# Designing a minibinder for an OmpA family protein from Pseudomonas tolaasii

The binder covers a surface of this Pseudomonas tolaasii OmpA family protein where a helix, neighboring strands and a loop meet. The helix offers hydrophobic and charged side chains, the strands carry an acidic patch, and the loop displays tyrosine rings beside a leucine.

Target sequence: MFKVMKTGAWFALCVLLQGCSSAAQEAERARLLSISEFNQAAHSQLQRLSDEQAAANVYVIYFASGSSAPPEESEAGLKFVAQLLIDNPSVQLTVEGHTDNAGGFQDNIVLGEARARAIRARLVELGVLVGQVQVVSYADLYPVQLGDDEAAYRLNRRAVLEFEGLRG

The starting binder has 63 residues and three helices: MTEEERRREERRRLRKVLRYAWRKVLEKYGGDEEAAAKDGWYVARVYEAAQEDPDFDVDALPD

This is the structural model for those sequences.
Amino acid sequence: MFKVMKTGAWFALCVLLQGCSSAAQEAERARLLSISEFNQAAHSQLQRLSDEQAAANVYVIYFASGSSAPPEESEAGLKFVAQLLIDNPSVQLTVEGHTDNAGGFQDNIVLGEARARAIRARLVELGVLVGQVQVVSYADLYPVQLGDDEAAYRLNRRAVLEFEGLRG
Amino acid sequence: MTEEERRREERRRLRKVLRYAWRKVLEKYGGDEEAAAKDGWYVARVYEAAQEDPDFDVDALPD
């Protein structure tokens, strides 16, 4: 008699599978806050990109001339990205490496690859599985700003982190 | 087609060709990613050959 009534309450709770438990609600809330914090950080970085790139849920990291070392200011963003990927194993990240048009294509394709691989390496150090992150170098083939001056160059020296499955 | 749509399509097509080129470089180096990542000359040859081939169908490539 006593156990039947408690068993019935358990079945009603189990019918509301995905969000009735306190632990499940806390996990969903933490996940939603993490996504919100990431979107805010990504939005700040997207101010340097066109509006069409902003709609693609991308995060951009800018590099010094000839360097593949991730800049120190990207560390906070990369930690957020790493936690997001760890918490959401179905999300895929592609890191695109880009260069300005100084130098030859053969050198720029390698530099773009090195930039993208450096970002992936840092994410792996932060606990991300390497298979969750793909890299590709665009060299100087896809500039965000045309021109041969420093104003264009500094916008093109970049790694673009593009997320797939983030809103799924 | 809007200018935004054209730019997005250009980026997508570029990604496909460049990933194809890197797969060819990786095959050349037997799966050694570190060695493959440094051979910009071979990537350039594959990329240029694809651009010059009128029958190369980028839309048939995987994403």

All structures and binding outcomes here are computed, and none comes from a measurement. Each variant is built on the parent, the best design so far, and compared with it. Mutated residues always belong to the binder, and the partners they touch belong to the target.

1. What does Arg11Val/Leu14Gln/Arg15Ile/Ala37His do? The arginines form salt bridges with target Glu96 and Glu162, Leu14 lies against the loop, and Ala37 meets target Arg117. Predicted binding is much weaker, and no reliable pose emerges. Lost charge pairing is a likely contributor, though the four mutations cannot be separated.

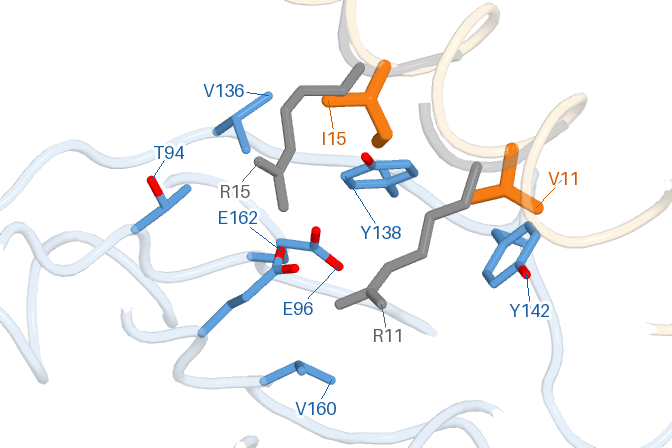
Arg15Ile and Arg11Val are overlaid on the parent's pose near target Glu96, Tyr138 and Glu162, with old side chains gray, new ones orange and target residues blue. These views use one predicted model apiece and draw its polar contacts as dashes; only those that persist from model to model count as bonds in the text.

2. How does Glu4Ala/Trp41Arg fare? Glu4 has no lasting contact, while Trp41, in helix 3, rests on target Gln106. The pair is predicted to weaken binding greatly. Arg41 still reaches Gln106, but binder Ala37 loses its contact with target Arg117. The binder may sit differently, although these modest changes hardly explain so large a drop.

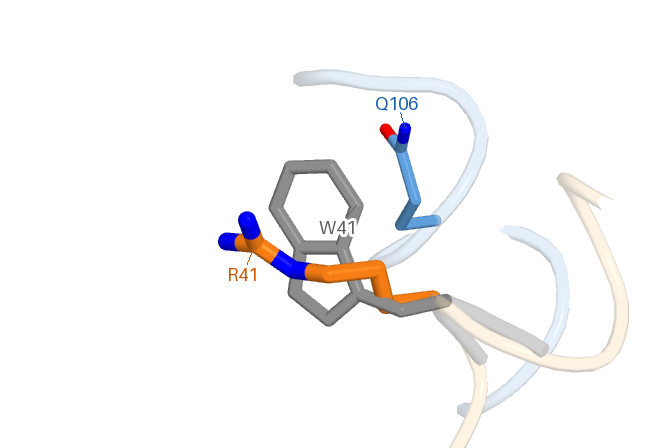
Trp41Arg is shown beside target Gln106.

3. What follows from Leu18Met/Glu33Ala/Gly40Met/Ala44Ile? Leu18 touches target Tyr138 and Leu141, Glu33 pairs with target Arg117, and Gly40 and Ala44 face the target helix. Predicted binding is far weaker, with no dependable placement. Larger side chains at 40 and 44 may crowd that helix, and alanine cannot form a salt bridge.

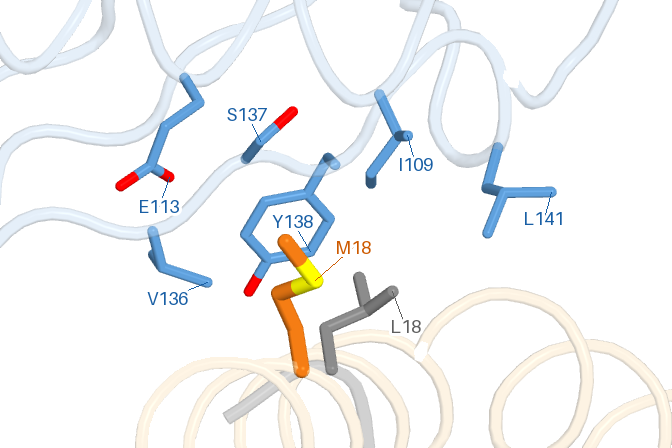
Leu18Met is overlaid on the parent's pose among target Ile109, Tyr138 and Leu141.

4. What happens with Glu4Phe/Arg15Lys? Glu4 is not engaged, whereas Arg15 pairs with the acidic patch and hydrogen-bonds to target Tyr138. Predicted binding is much weaker, and the pose is uncertain. Lysine keeps the charge, so arginine's reach and branched hydrogen-bonding group may matter, though Phe4 could also contribute.

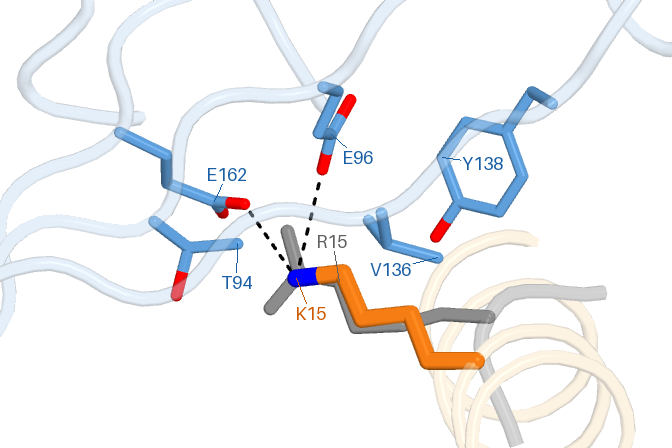
Arg15Lys appears with target Glu96, Tyr138 and Glu162.

5. How does Arg15Lys/Glu33Trp/Gly40Gln/Trp41Tyr compare? Arg15 and Glu33 make salt bridges, Gly40 grazes the target helix, and Trp41 leans on target Gln106. This set is predicted to weaken binding sharply. No clear pose results, perhaps because charge pairs are disturbed on both helix 1 and helix 2.

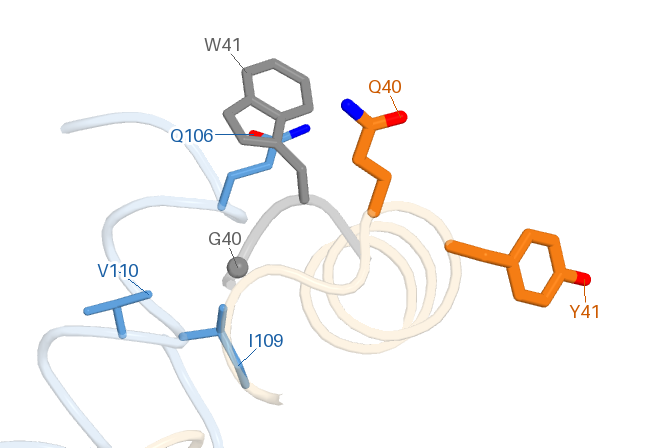
Trp41Tyr and Gly40Gln are laid onto the parent's pose by target Gln106, Ile109 and Val110.

6. What comes of Arg7Asp/Leu14Val/Gly40Gln/Trp41Leu? Arg7 hydrogen-bonds with target Tyr142 and Pro143, Leu14 nestles among target Tyr138, Leu141 and Tyr142, and the other two face the target helix. Predicted binding is far weaker. The new contacts are uncertain, but the shorter aspartate and valine plausibly loosen the hold on the loop.

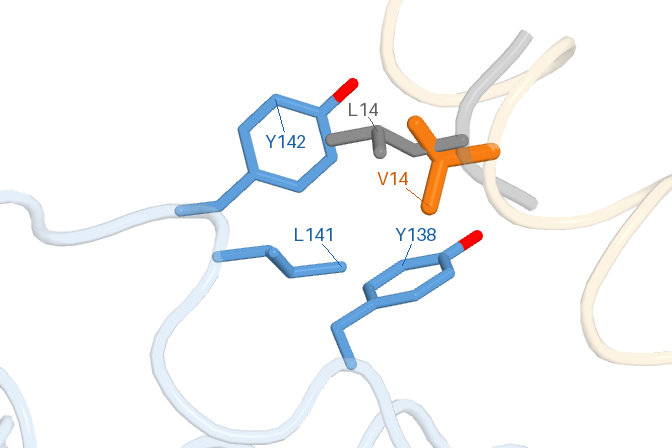
Leu14Val is shown with target Tyr138, Leu141 and Tyr142.

7. What is the effect of Arg8Lys/Arg15Glu/Trp22Lys/Ala44Ser? Arg8 brushes target Tyr142, Arg15 engages the acidic patch, Trp22 covers target Glu113, and Ala44 meets target Phe105 and Gln106. Predicted binding is much weaker, without a settled pose. Repulsion between Glu15 and the target's glutamates is one likely cause.

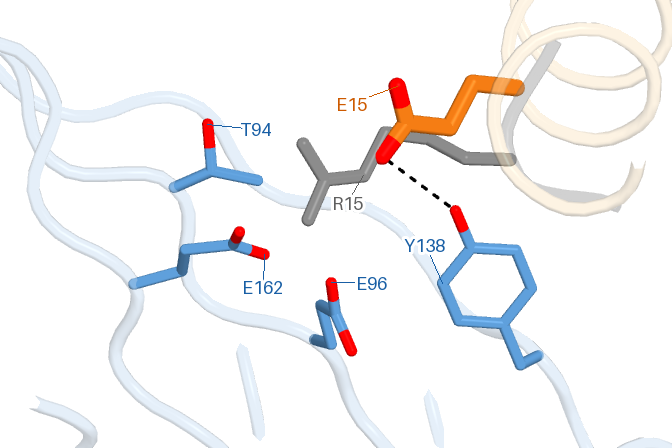
Arg15Glu is drawn near target Thr94, Glu96, Tyr138 and Glu162.

8. Where does Leu14Ile/Arg15Lys/Glu33Leu lead? Leu14 fits against the loop, Arg15 pairs with the acidic patch, and Glu33 pairs with target Arg117. The combination is predicted to weaken binding heavily and leaves the placement unresolved. Even conservative swaps at 14 and 15 alter shape, which may compound the loss of charge at 33.

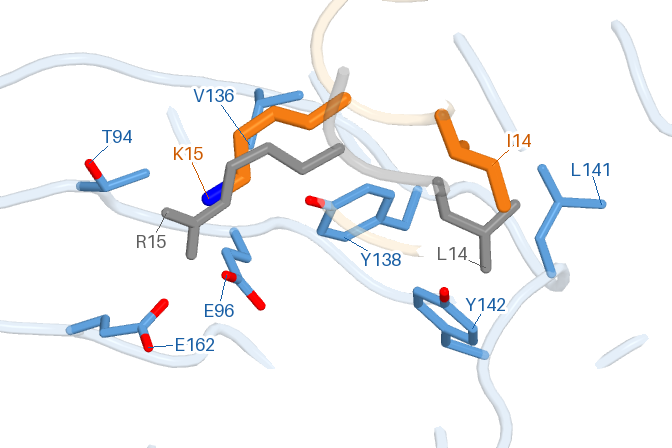
Arg15Lys and Leu14Ile appear among target Glu96, Tyr138, Leu141, Tyr142 and Glu162.

9. What about Glu4Ala/Leu14Ala/Arg15Gln/Trp41Arg? Glu4 lacks a regular partner, while Leu14, Arg15 and Trp41 touch the target's loop, acidic patch and helix respectively. Predicted binding is far weaker, and no trustworthy pose is found. Alanine offers less hydrophobic surface and glutamine has no charge, so helix 1 probably loses support.

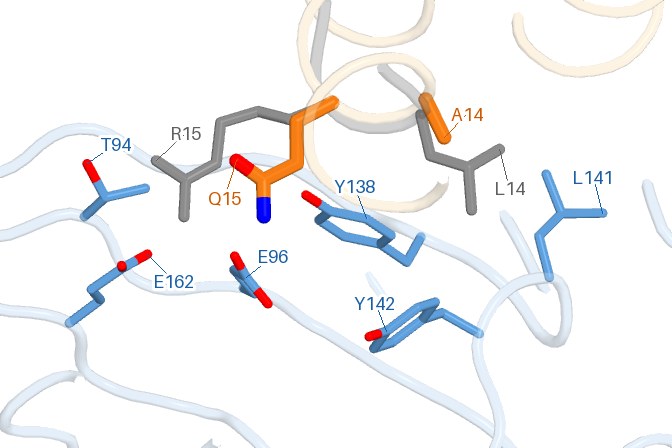
Arg15Gln and Leu14Ala are overlaid on the parent's pose near target Glu96, Tyr138, Leu141 and Glu162.

10. How does Arg7Ile/Arg11Ala/Arg19Glu/Glu33Ser perform? Arg7 and Arg11 contact the loop, Arg11 also reaches the acidic patch, Arg19 lies on target Val136, and Glu33 pairs with target Arg117. Predicted binding is much weaker, with the pose in doubt. Stripping positive charge from helix 1 probably suits the acidic strands poorly, even with Arg15 retained.

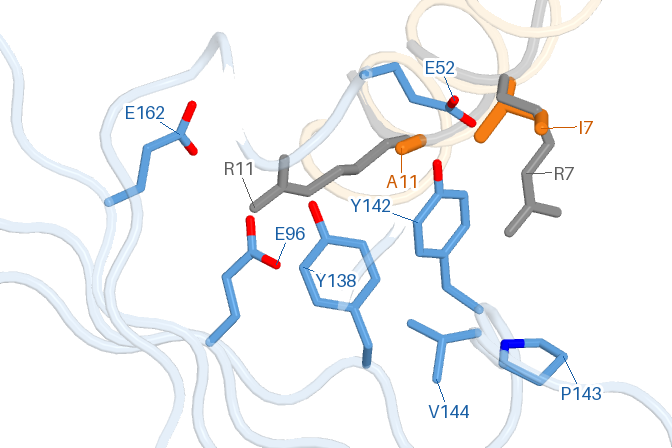
Arg11Ala and Arg7Ile are laid onto the parent's pose by target Glu96, Tyr142, Pro143 and Glu162.

11. What does Arg15Leu/Ala37Val bring? Arg15 bridges to target Glu96 and Glu162, and Ala37, in helix 2, sits against target Arg117. These mutations are predicted to weaken binding greatly, and the binder cannot be placed reliably. Leucine cannot supply arginine's polar interactions, and valine may be too bulky at 37.

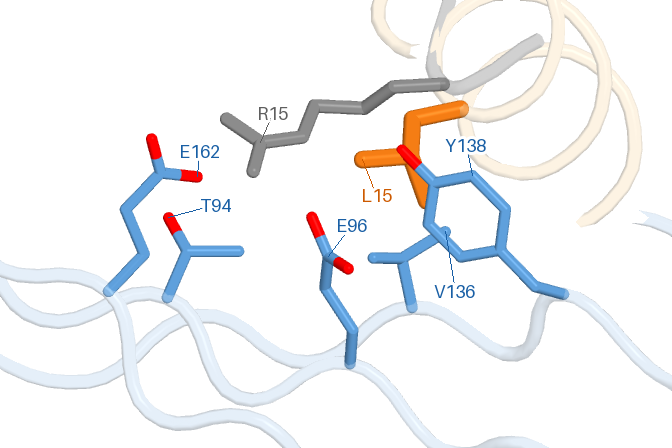
Arg15Leu is overlaid on the parent's pose beside target Glu96, Tyr138 and Glu162.

12. What results from Glu4Arg/Leu18Met/Lys38Gly/Gly40Met? Glu4 has no stable partner, Leu18 contacts target Tyr138 and Leu141, and Lys38 and Gly40 skim the target helix. Predicted binding is far weaker. Met40 now presses on target Ile109, Val110 and Glu113, and binder Ala44 and Glu48 gain contacts on that helix. However, Met18 loses Leu141, binder Arg11 leaves Tyr138, and binder Trp22 leaves Glu113. Bulk at 40 may wedge helix 1 out of position.

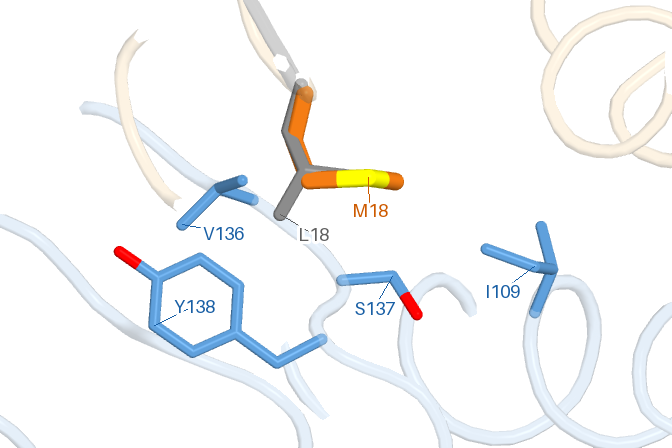
Leu18Met is shown near target Ile109, Val136, Ser137 and Tyr138, with the parent laid onto the variant's pose.

13. How does Glu4Arg/Arg19Pro/Ala44Ser turn out? Glu4 is unengaged, Arg19 touches target Val136, and Ala44 tucks against target Phe105 and Gln106. Predicted binding is much weaker, with no convincing pose. Proline may disrupt helix 1, and serine's hydroxyl may be poorly suited to the neighboring phenyl ring.

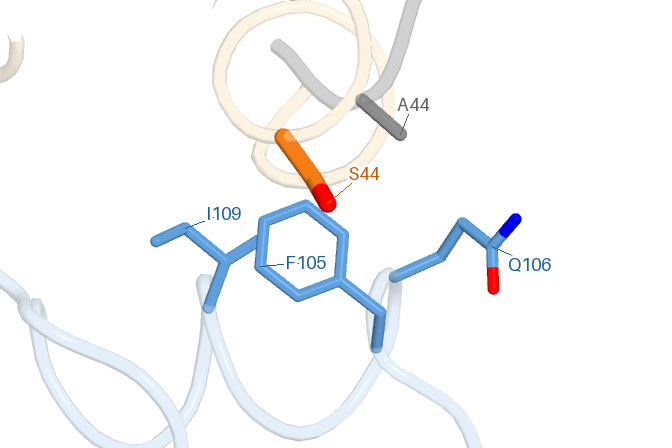
Ala44Ser is laid onto the parent's pose next to target Phe105, Gln106 and Ile109.

14. What happens with Arg15Tyr/Trp22Arg? Arg15 serves the acidic patch, and Trp22 rests on target Glu113. The pair is predicted to weaken binding sharply, leaving the contacts undetermined. Any attraction between Arg22 and Glu113 apparently fails to offset losing the charge at 15 and the ring at 22.

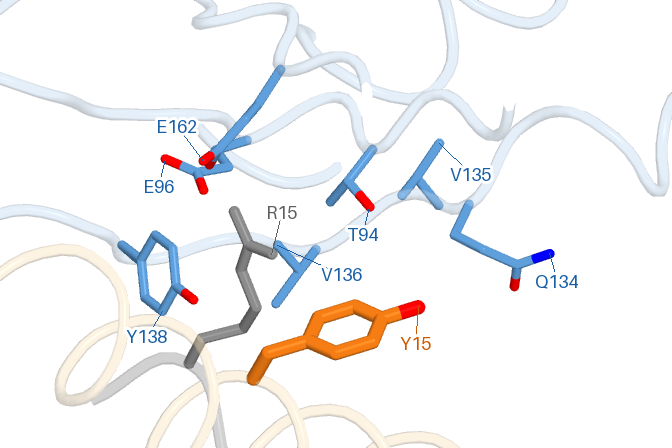
Arg15Tyr appears with target Glu96, Gln134, Val136, Tyr138 and Glu162.

15. What does Leu14Met/Arg15Val/Trp41Gly/Tyr47Ile do? Leu14 and Arg15 engage the loop and acidic patch, Trp41 meets target Gln106, and Tyr47 spans target Phe105 and Leu141. Predicted binding is far weaker, and the pose is unreliable. Losing the salt bridges at 15 and aromatic surface on helix 3 could both contribute.

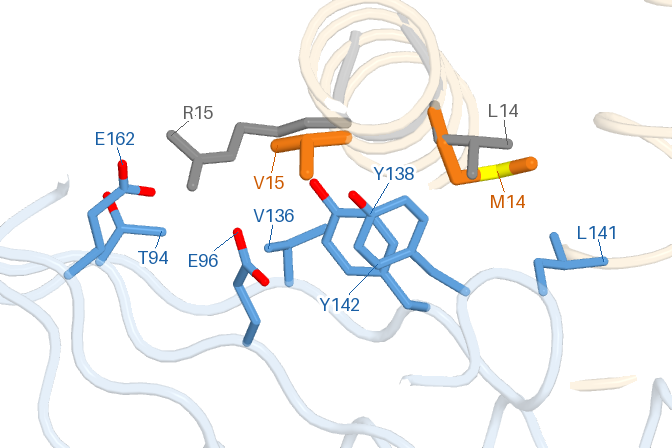
Arg15Val and Leu14Met are overlaid on the parent's pose among target Glu96, Tyr138, Tyr142 and Glu162.

16. How does Leu18Met/Trp41Thr/Tyr42Glu/Ala50Val fare? Leu18 lies against target Tyr138 and Leu141, Trp41 against target Gln106, and the other two make no lasting contact. Predicted binding is stronger, and this variant becomes the parent. Met18 only brushes target Ile109, Val136, Ser137 and Leu141, Thr41 grazes Gln106, and Glu42 and Val50 are unengaged. These contacts do not explain the gain, and no single mutation can take the credit.

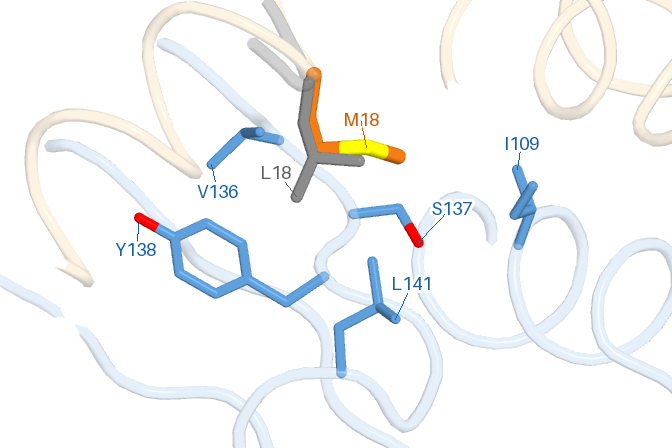
Leu18Met is drawn among target Ile109, Val136, Ser137, Tyr138 and Leu141.

17. What follows from Tyr29His/Thr41Trp? Tyr29, in helix 1, has no regular partner, and Thr41 lightly touches target Gln106. The pair is predicted to strengthen binding, so both mutations carry forward. His29 makes no lasting contact, and the restored Trp41 only skims Gln106. The contacts reveal little, and an effect on the binder's own fold is possible.

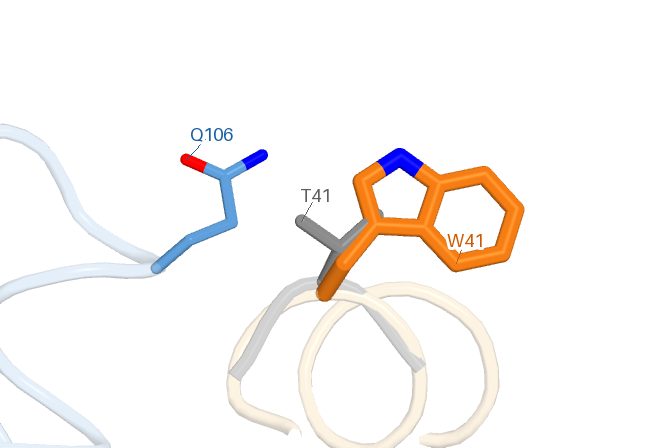
Thr41Trp is shown beside target Gln106.

18. What comes of Leu14Pro/Arg15Tyr/Glu34Asp/Ala37Leu? Leu14 contacts the loop, while Arg15 keeps its salt bridges and now also lies along target Thr94 and Tyr138. Glu34 grazes target Arg117, and Ala37 rests on it. Predicted binding is much weaker, with no clear pose, and the parent stands. Proline probably distorts helix 1, while tyrosine cannot replace the charge at 15.

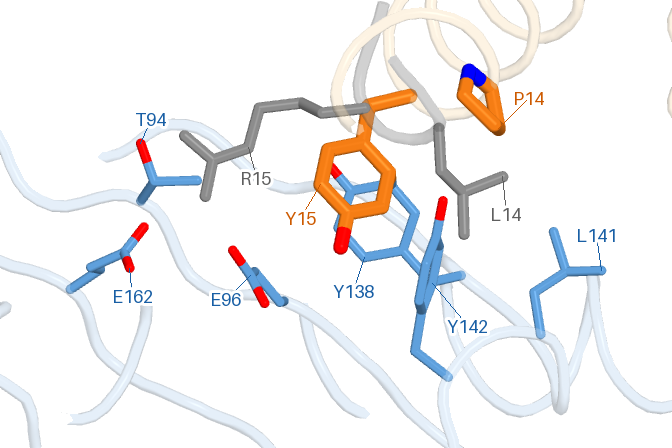
Arg15Tyr and Leu14Pro appear with target Glu96, Tyr138, Leu141, Tyr142 and Glu162.

19. What is the effect of Glu4Ala/Trp22Phe/Val43Ala? Glu4 is unengaged, Trp22 covers target Glu113, and Val43 touches target Ile109. Predicted binding is stronger, and all three mutations are kept. Phe22 and Ala43 retain those partners, and binder Met18 now settles against Ile109. Smaller side chains may let the binder sit closer to the target helix, although no mutation is tested alone.

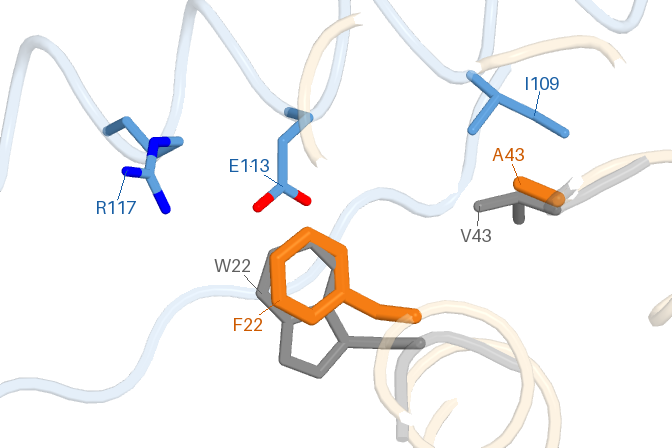
Trp22Phe and Val43Ala are shown with target Ile109, Glu113 and Arg117.

Variant 19 is the best design overall, with a confidently modelled interface and far stronger predicted binding than the start. Its net mutations are Glu4Ala/Leu18Met/Trp22Phe/Tyr29His/Tyr42Glu/Val43Ala/Ala50Val.

Final sequence: MTEAERRREERRRLRKVMRYAFRKVLEKHGGDEEAAAKDGWEAARVYEAVQEDPDFDVDALPD

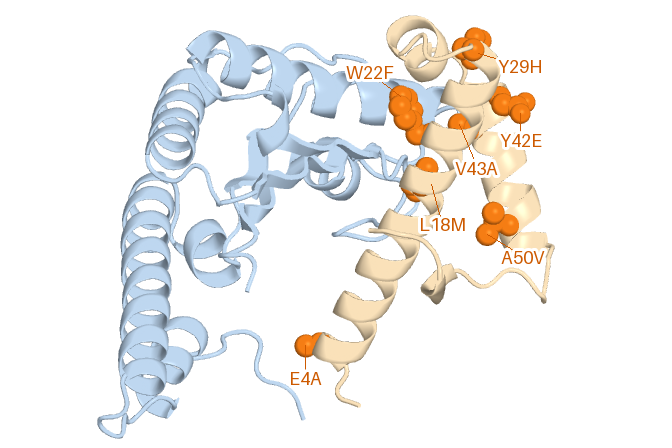
The whole final complex shows the target in pale blue and the binder in pale orange, with side chains that differ from the start as orange spheres.

Against this target, the predictions favor arginines at binder positions 11 and 15, pairing with target Glu96 and Glu162 while engaging Tyr138. Every variant that replaces either has much weaker predicted binding, even with lysine at 15. Nearby, binder Arg7 and the hydrophobic Leu14 hold the loop around target Tyr142, and binder Arg19 lies on target Val136.

Along the target helix, the favored binder has an acidic Glu33 for target Arg117, a flexible hydrophobic Met18 for target Ile109, and aromatic rings at 22, 41 and 47 for target Glu113, Gln106 and Phe105 respectively. Between them it keeps small residues: Ala37, Gly40, Ala43 and Ala44.

The predictions argue against removing the salt bridges, putting proline in helix 1, or adding bulk at binder positions 37, 40 and 44. Because every variant combines mutations, these preferences are inferences from recurring patterns, best supported at Arg15.